Researcher: The target is flavodoxin from Eubacteriales: MRTLIVYSTKYGTTEKCARILSEKLGGNTTLHNLKVSGTPDTNEFDTIIIGGSIYVGQMIKEVTDFCSNNTETLKNKKLGLFICCMRDKELAEQQLSTLYPKELLDKAMVKDYFGGEFIFSKMSFVDKLIAKVVAKAKEDVSTISEEKISSFANKIKAFA

The starting design is a 64-residue minibinder: NVDETFDEFEDLLERAKDRGDKKEFFKILKEAKDYVEENGLDDDDEEEDSEVYEPLAKEFGFEF

This is the structural model for those sequences.
Amino acid sequence: MRTLIVYSTKYGTTEKCARILSEKLGGNTTLHNLKVSGTPDTNEFDTIIIGGSIYVGQMIKEVTDFCSNNTETLKNKKLGLFICCMRDKELAEQQLSTLYPKELLDKAMVKDYFGGEFIFSKMSFVDKLIAKVVAKAKEDVSTISEEKISSFANKIKAFA
Amino acid sequence: NVDETFDEFEDLLERAKDRGDKKEFFKILKEAKDYVEENGLDDDDEEEDSEVYEPLAKEFGFEF
């Protein structure tokens, strides 16, 4: 099984999750950062996993564009979808279920959220204001769940 | 100084949030974005932020 993890990240959290996921999948797993490189060649991969960060209730642009521009190719692959967000439980599930195109959501074999981070030294001026005032975050915080990442990886491997 | 200006924006935003004044809240956020641009405090990823603030107010209130 040849797996491609396609992601974009603003402050590094989604990349951290993608690296952890890659380690748990092992074998022939390739990482592709949409912020650094353009659209990947998906032809050599049996399984595509797509992941993005949620900012102010919206999916990061590079992931949204990748999904919309490649829907036909992606719906013919074994597909996994994840998000990195600071919301939990019902709200995180709502973001996951609404922020990918419906066609990909219906085809995805595995979907989950992995948590997120506030790392103030990396964040923009405005994003820090929002985090402090709205989220009441006073210091750096990480809610990344390795348990969810491990479960996701196991489900992906079960469908290979 | 940038730290004092940040604290001023934070205080203004907190007051608007406490009053439930979503219009003023997003006005202050736009002013903060303008401050960043005027003072060369650029983040390459900030160009889309102004278009996302209105949907946030409508959908999430003051929560993410």
């Amino acid at each position: 099984m040849r797996t491609l993890i396609v992601y974009s990240t603003k402050y590094g959290t989604t990349e951290k999750c993608a690296r952890i996921l890659s380690e748990k999948l092992g074998g022939n797993t390739t990482l592709h950062n949409l912020k650094v490189s353009g659209t990947p060649d998906t032809n050599e991969f049996d399984t595509i996993i797509i992941g993005g960060s949620i900012y102010v209730g919206q999916m990061i642009k590079e992931v949204t564009d990748f999904c919309s521009n490649n829907t036909e190719t992606l719906k013919n692959k074994k597909l996994g979808l994840f998000i990195c967000c600071m919301r939990d439980k019902e709200l995180a599930e709502q973001q996951l279920s609404t922020l990918y195109p419906k066609e990909l959501l219906d085809k995805a074999m595995v979907k989950d959220y992995f948590g997120g981070e506030f790392i103030f030294s990396k964040m923009s001026f405005v994003d820090k204001l929002i985090a402090k005032v709205v989220a009441k975050a006073k210091e750096d915080v990480s809610t990344i769940s390795e348990e969810k990442i491990s479960s996701f990886a196991n489900k992906i491997k079960a469908f290979a | 100084n940038v730290d004092e200006t940040f604290d001023e924006f934070e205080d203004l935003l907190e007051r608007a949030k406490d009053r439930g004044d979503k219009k003023e809240f997003f006005k202050i956020l736009k002013e903060a974005k303008d401050y960043v641009e005027e003072n060369g405090l650029d983040d390459d990823d900030e160009e889309e932020d102004s278009e996302v603030y209105e949907p946030l107010a409508k959908e999430f209130g003051f929560e993410f």

How does it sit?

Modeller: Its first two helices lie against the target helix running from Phe125 to Ala135. Binder Phe6, Phe9, Leu13, Phe25 and Leu29 cover a hydrophobic strip of target Phe125, Leu129, Ile130 and Val133. The third helix reaches target Val56 and Gln58, and the tail meets target Arg87. All structures and binding outcomes here come from a prediction model's assessment of the interface, not from measurement.

Researcher: Each trial is compared with the parent, the best design so far. What about F9A+D45N+E63K?

Modeller: Binder Phe9 rests on target Phe125 and Leu129, Asp45 has no steady partner, and Glu63 grazes target Arg87. The combination is predicted to be damaging. Ala9 keeps only Leu129, and binder Tyr35 also leaves Phe125. Lost aromatic cover is a plausible cause, though the substitutions aren't separated.

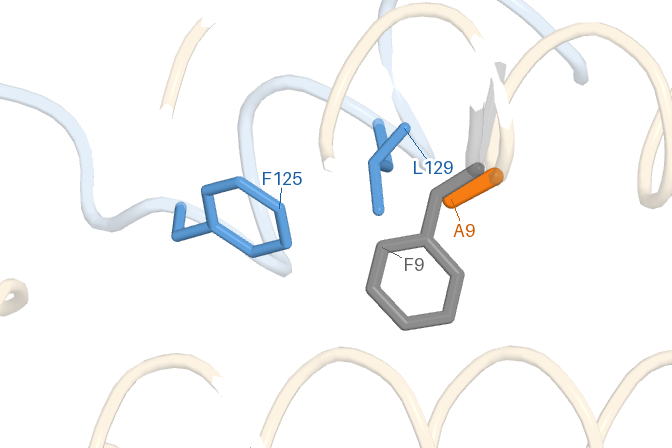
F9A beside target Phe125 and Leu129, with the old side chain gray, the new one orange and target residues blue. The close-ups each come from a single predicted structure, whose polar contacts are dashed; a bond that most other predictions lack is treated as absent in the text.

Researcher: And V52A, in the third helix?

Modeller: Binder Val52 lies against target Gln58. The substitution is predicted to be tolerated, with no gain, so the parent stays. Ala52 only brushes target Val56, while binder Tyr53 picks up target Val126 and Ile130, which may compensate.

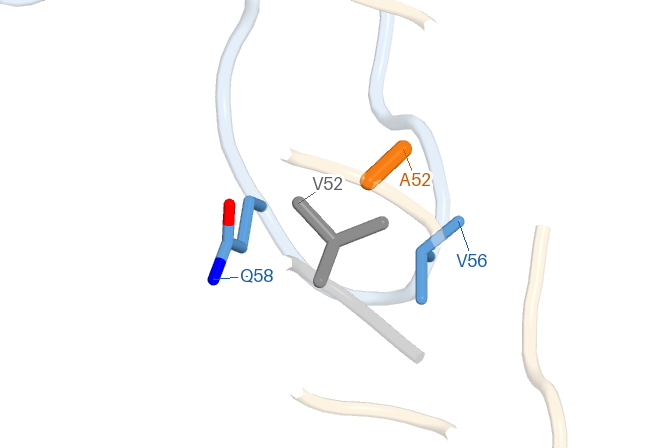
V52A with target Val56 and Gln58.

Researcher: What does L29W+F64W do?

Modeller: Binder Leu29 touches target Ile130, while Phe64 touches target Val134 and hydrogen-bonds through its backbone to target Arg87. This is expected to be a much weaker binder. It has no reliable placement, so new contacts can't be read. One or both tryptophans may be too bulky.

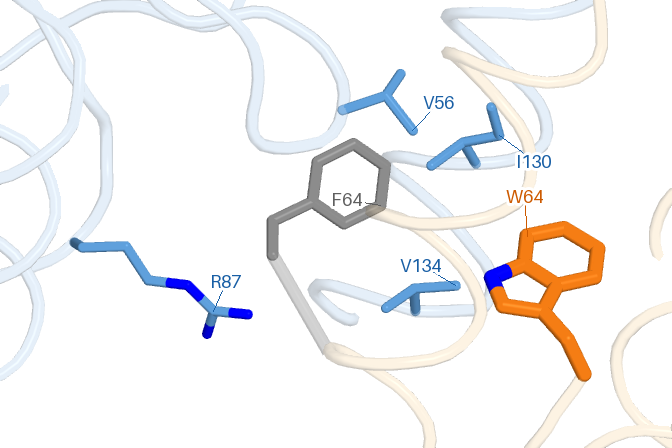
F64W laid onto the parent's pose, near target Val56, Arg87, Ile130 and Val134.

Researcher: How about V36H?

Modeller: Binder Val36, in the second helix, sits against target Phe125. The variant is a poorer predicted binder. His36 still meets that ring, while binder Val2 loses it and a few contacts form nearby. The contacts don't settle why, but a polar imidazole may suit this oily patch less well.

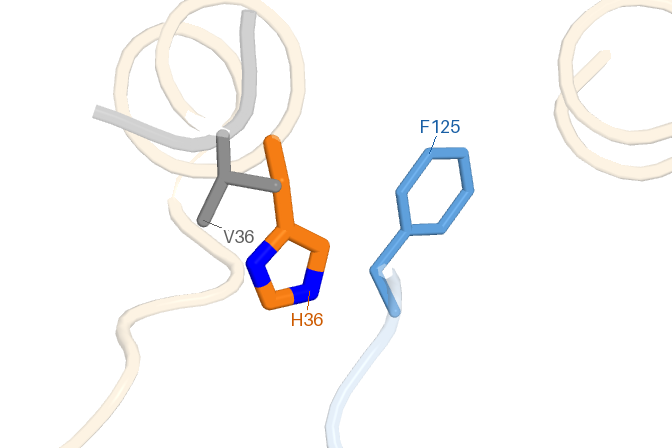
V36H next to target Phe125.

Researcher: And F6Q+A32N+F64A?

Modeller: Binder Phe6 spans target Phe125, Lys128, Leu129 and Lys132. Ala32 skims target Phe125, Val126 and Leu129, and Phe64 meets target Arg87 and Val134. The set is predicted to be severely damaging, and no dependable pose emerges. Removing two rings while putting amides by the strip probably costs too much hydrophobic packing.

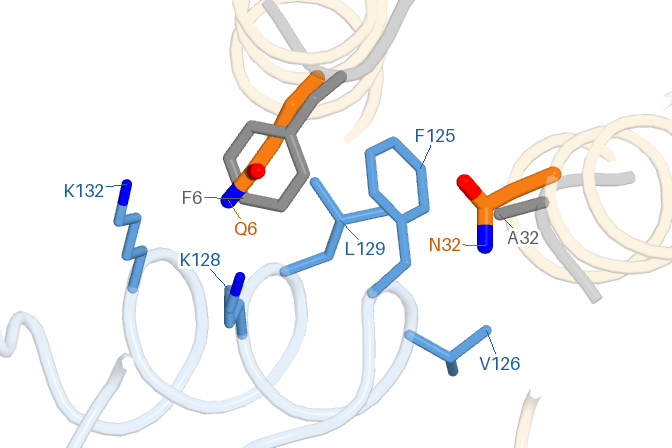
F6Q and A32N with target Phe125, Val126, Lys128, Leu129 and Lys132.

Researcher: What happens with V36A+L56A+E63P?

Modeller: Binder Val36 contacts target Phe125, Leu56 contacts target Val56, and Glu63 just reaches target Arg87. Together the substitutions are predicted to be advantageous, and this becomes the parent. Both alanines keep their partners, and Pro63 settles on target Ile130 and Val134. Binder Ala32 and Leu41 gain target Phe125, and binder Lys33 gains target Val126. Proline may stiffen the tail while adding nonpolar contact, but no single substitution can be credited.

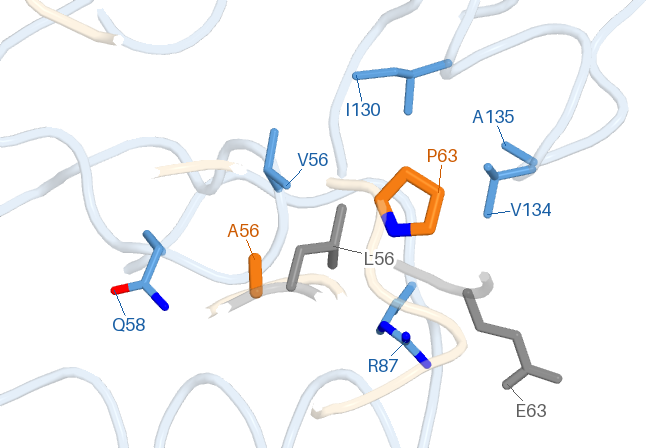
E63P and L56A among target Val56, Arg87, Ile130 and Val134.

Researcher: From that parent, what about F6Y+F25S+E47D?

Modeller: Binder Phe6 still spans target Phe125, Lys128, Leu129 and Lys132, Phe25 covers target Val133 and Val134, and Glu47 has no lasting contact. The result is inferior by the score. Tyr6 keeps its packing and adds hydrogen bonds to the backbone of target Lys128 and Leu129, but Ser25 loses touch. Uncovering the valines may outweigh the new bonds.

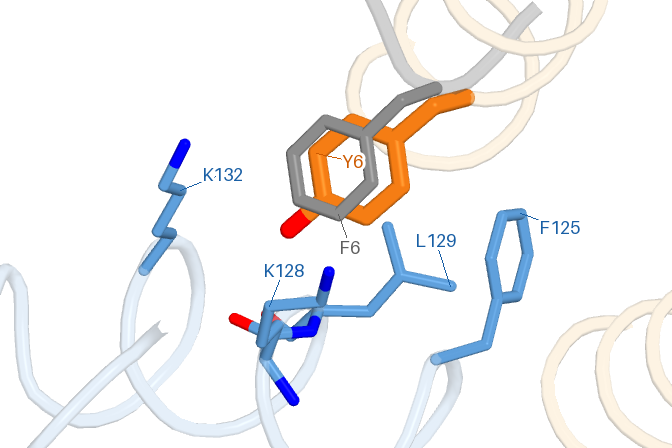
F6Y with target Phe125, Lys128, Leu129 and Lys132.

Researcher: And P55R+G61D?

Modeller: Binder Pro55, in the third helix, has no regular partner, and Gly61 grazes target Arg87. This is expected to be a stronger binder and is carried forward. Arg55 hydrogen-bonds to the backbone of target Val56 and both bonds to and lies along target Gln58. Asp61 only brushes target Val134. Arginine's reach probably helps, and removing proline may steady the helix, though the pair isn't separated.

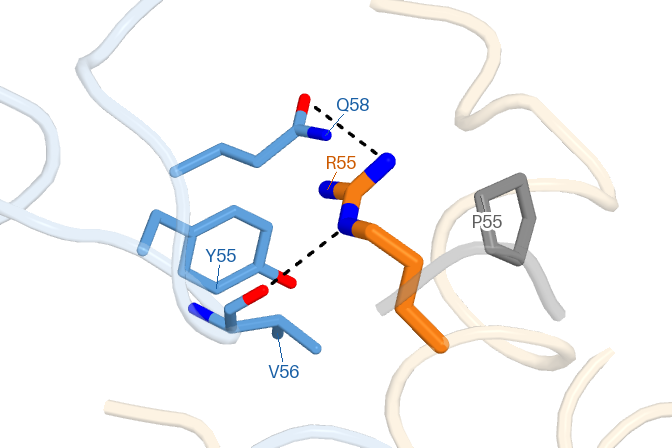
P55R beside target Tyr55, Val56 and Gln58.

Researcher: How does L29A+F62Y+F64I fare?

Modeller: Binder Leu29 touches target Ile130, and Phe62 lies on target Arg87, bonding to it through its own backbone. Phe64 now nestles among target Tyr55, Met86, Phe118, Ile130 and Ala131. The variant is predicted to bind more weakly. Ala29 loses Ile130, Tyr62 only skims target Arg87 and Val134, and Ile64 gives up Tyr55 and Met86. Shrinking two hydrophobic side chains may loosen the fit.

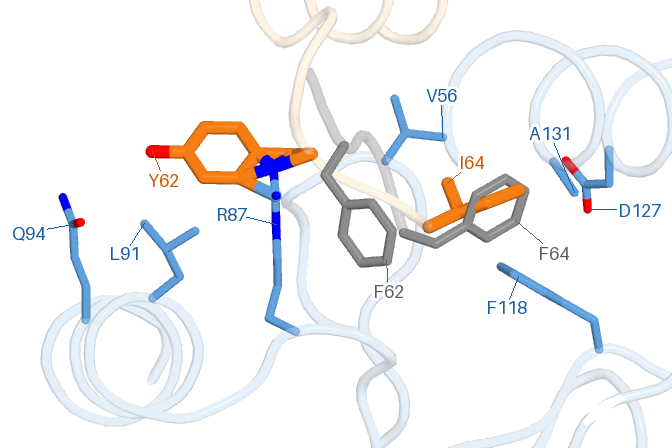
F64I and F62Y with target Val56, Arg87, Phe118 and Ala131.

Researcher: What about K17W?

Modeller: Binder Lys17 sits near target Lys136, a like charge. The variant is about level by the score and isn't kept. Trp17 covers target Val133 and Val134, but binder Phe25 loses Val133 and binder Arg55 loses its bond to the target backbone. Gains and losses may cancel.

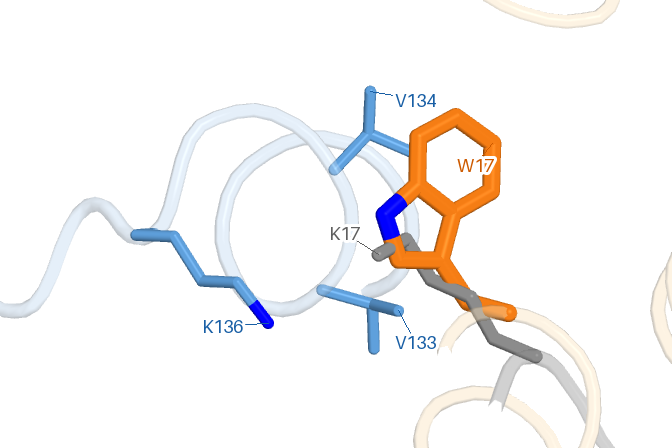
K17W near target Val133, Val134 and Lys136.

Researcher: And F62Y alone?

Modeller: Binder Phe62 engages only target Arg87. The substitution gives a better predicted binder, which becomes the parent. Tyr62 hydrogen-bonds to Arg87 and fits against it and target Phe118, Val134 and Ala135. The tail rearranges: binder Asp61 forms a salt bridge with Arg87, and binder Phe64 trades target Ile130 and Ala131 for target Tyr11. A ring with a hydroxyl seems to suit this partly polar site. The earlier loss with F62Y therefore probably arose from its companions or their interplay with it.

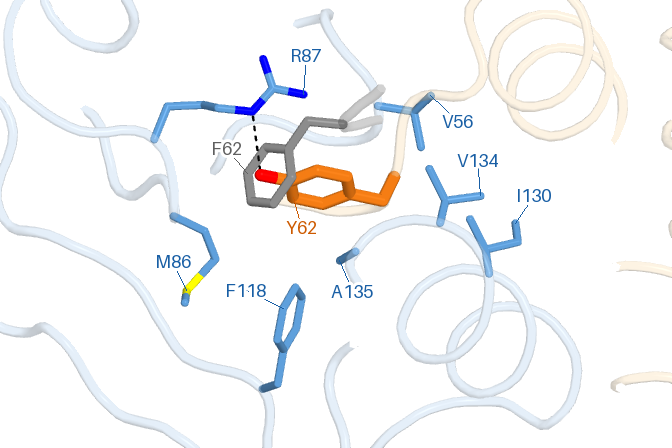
F62Y among target Arg87, Phe118, Val134 and Ala135.

Researcher: What does L29S+Y53G+Y62F do?

Modeller: Binder Leu29 meets target Ile130, Tyr53 meets target Val126, and Tyr62 has the contacts just described. The combination is predicted to be damaging. Ser29 and Gly53 hardly reach the target, Phe62 keeps only Arg87, and binder Asp61 loses its salt bridge. Undoing the previous substitution probably contributes, and glycine may also destabilize the third helix.

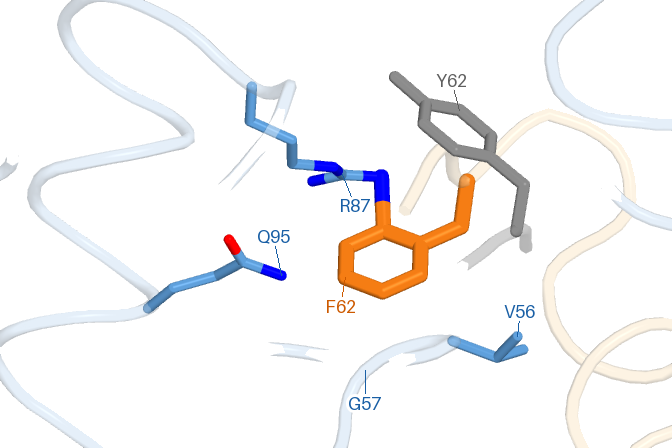
Y62F with target Val56, Gly57, Arg87 and Gln95.

Researcher: How about P63I?

Modeller: Binder Pro63 now rests on target Tyr55, Asp127 and Ile130. The variant is expected to be a weaker binder. Ile63 makes only glancing contacts, and binder Arg55 loses its bond to the backbone of target Val56. Since isoleucine is also nonpolar, proline's constraint on the tail's shape is probably what matters.

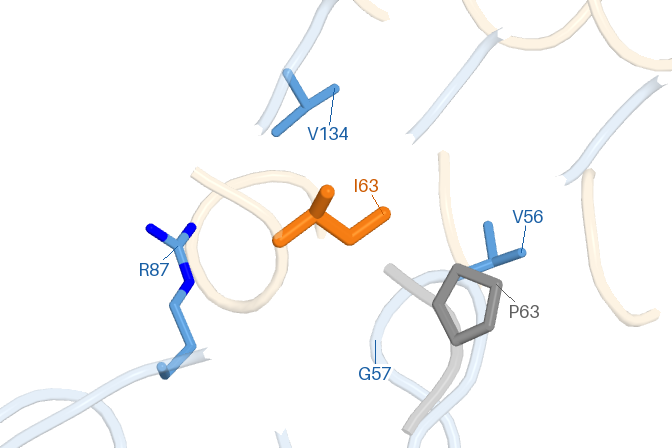
P63I near target Val56, Gly57, Arg87 and Val134.

Researcher: And A36F+F60K+F64Y?

Modeller: Binder Ala36 touches target Phe125, and Phe60 grazes target Val134. Phe64 contacts target Tyr11, Tyr55 and Phe118, with backbone-to-backbone hydrogen bonds to target Ile54 and Met86. The set is predicted to be tolerated, leaving the parent in place. The pose shifts: Phe36 stays on Phe125 as binder Phe9, Ala32 and Tyr35 leave it, and Lys60 has no steady partner. Tyr64 lies among target Met86, Arg87, Phe118, Val134 and Ala135. This may be an alternative fit of similar quality.

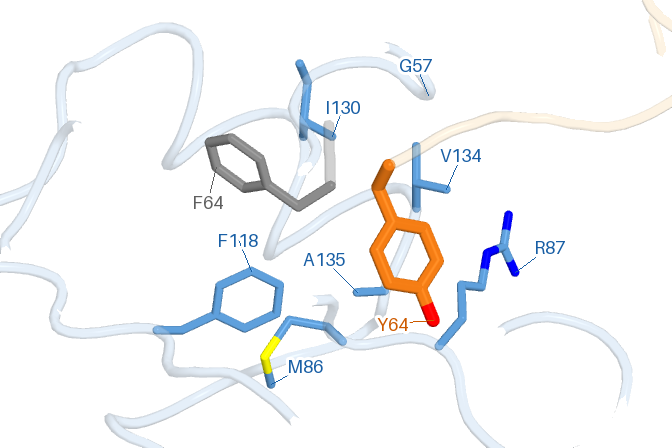
F64Y with target Met86, Arg87, Phe118, Val134 and Ala135.

Researcher: What happens with E48A+Y62K+F64W?

Modeller: Binder Glu48 has no stable contact, Tyr62 bonds to target Arg87, and Phe64 sits by target Tyr11, Tyr55 and Phe118. This is inferior by the score. Ala48 stays unengaged and Trp64 finds broad contact, including target Tyr55, Phe118 and Ile130, but Lys62 scarcely reaches Arg87 and binder Asp61 loses its salt bridge. Replacing a ring with a positive charge beside arginine is a plausible cost.

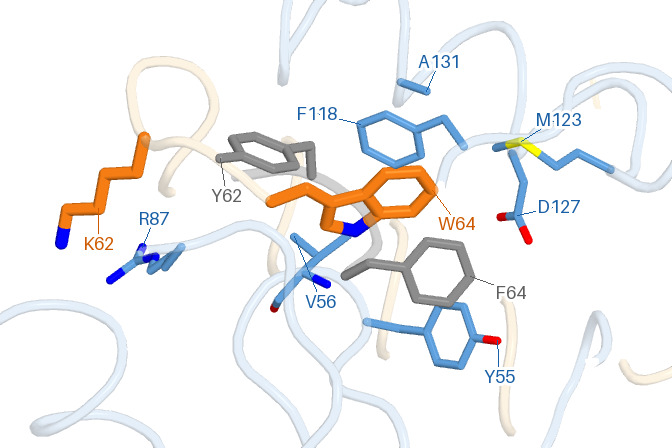
F64W and Y62K among target Tyr55, Val56, Arg87 and Phe118.

Researcher: What about F25S+A32R+D61N?

Modeller: Binder Phe25 covers target Val133, Ala32 meets target Phe125, and Asp61 touches target Val56 and pairs with target Arg87. The variant is predicted to bind far more weakly, and its position is too uncertain to assign contacts. Lost packing, a bulky charge against the strip and the missing salt bridge could all contribute.

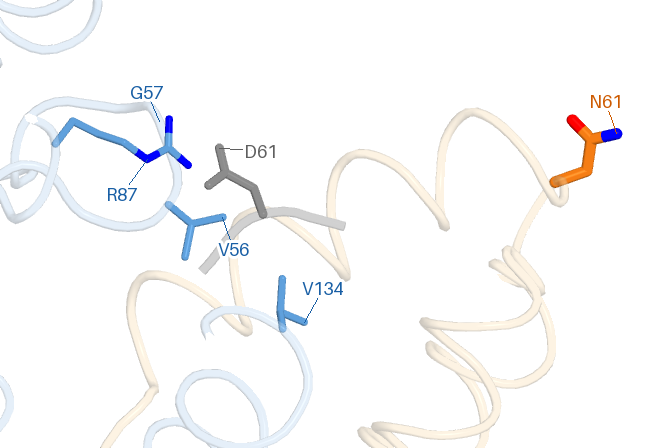
D61N laid onto the parent's pose, near target Val56, Gly57, Arg87 and Val134.

Researcher: And R55V+D61W?

Modeller: Binder Arg55 bonds to the backbone of target Val56 and lies along target Gln58, while Asp61 pairs with target Arg87. This is a poorer predicted binder. Val55 retains only Gln58, and Trp61 finds no steady partner. Neither side chain can reproduce the polar link it replaces, which likely explains the loss.

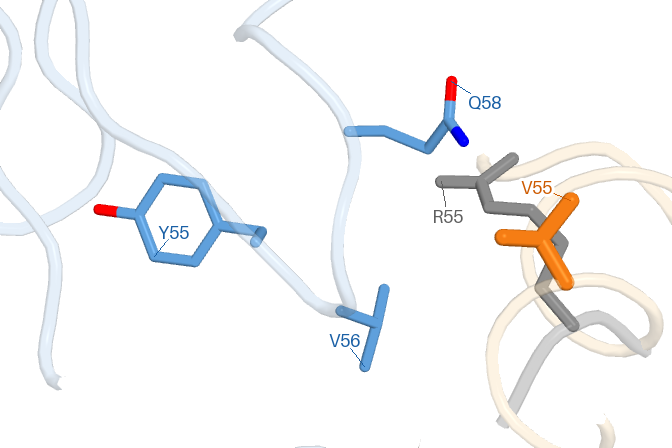
R55V beside target Tyr55, Val56 and Gln58.

Researcher: How does E14T+F25E+A32V fare?

Modeller: Binder Glu14 and Phe25 both touch target Val133, and Ala32 touches target Phe125. The set is predicted to be damaging. Val32 reaches target Phe125, Val126 and Leu129, but Thr14 only skims Val133 and Glu25 disengages. Reduced cover on Val133 may outweigh the added packing.

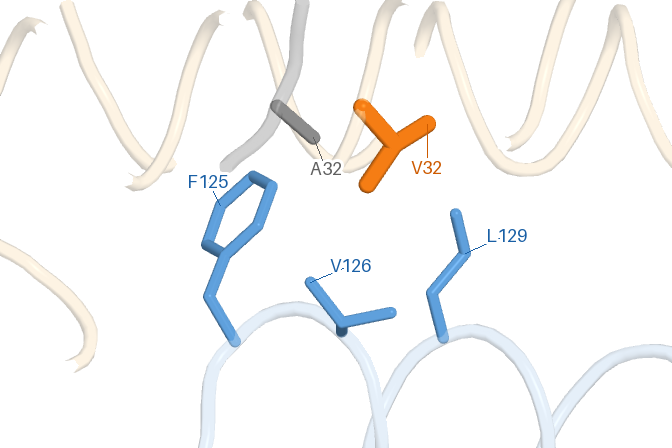
A32V with target Phe125, Val126 and Leu129.

Researcher: Which design is best overall?

Modeller: The one carrying V36A+P55R+L56A+G61D+F62Y+E63P. It is a far better predicted binder than the start, with a confidently modelled interface.

Its sequence is: NVDETFDEFEDLLERAKDRGDKKEFFKILKEAKDYAEENGLDDDDEEEDSEVYERAAKEFDYPF

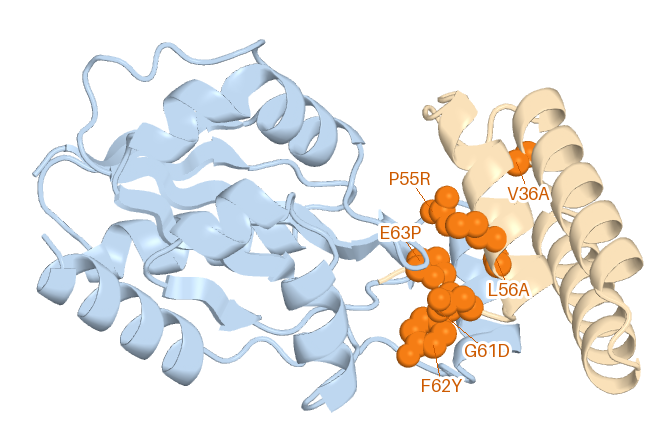
The whole final complex, with the target pale blue, the binder pale orange and side chains that differ from the start as orange spheres.

Researcher: So what does this target want from a binder?

Modeller: The predictions favor hydrophobic cover over target Phe125, Leu129, Ile130 and Val133, supplied by binder Phe6, Phe9, Leu13, Phe25 and Leu29. Binder position 36 appears to accept nonpolar side chains of several sizes better than histidine, and no variant replacing Ala32 improves on its parent.

At the target's loops, they favor specific polar partners and a shaped tail: binder Arg55 for the backbone of target Val56, Asp61 and Tyr62 for target Arg87, proline at 63, and phenylalanine or perhaps tyrosine at 64, near target Phe118. Tyr62 and Pro63 have the clearest support, from single substitutions, while most other preferences are inferred from combinations.

They argue against small or polar replacements for the large residues on the strip, tryptophan at binder positions 29 and 64, positive charge at 32 or 62, and trading the polar links at 55 and 61 for hydrophobic side chains.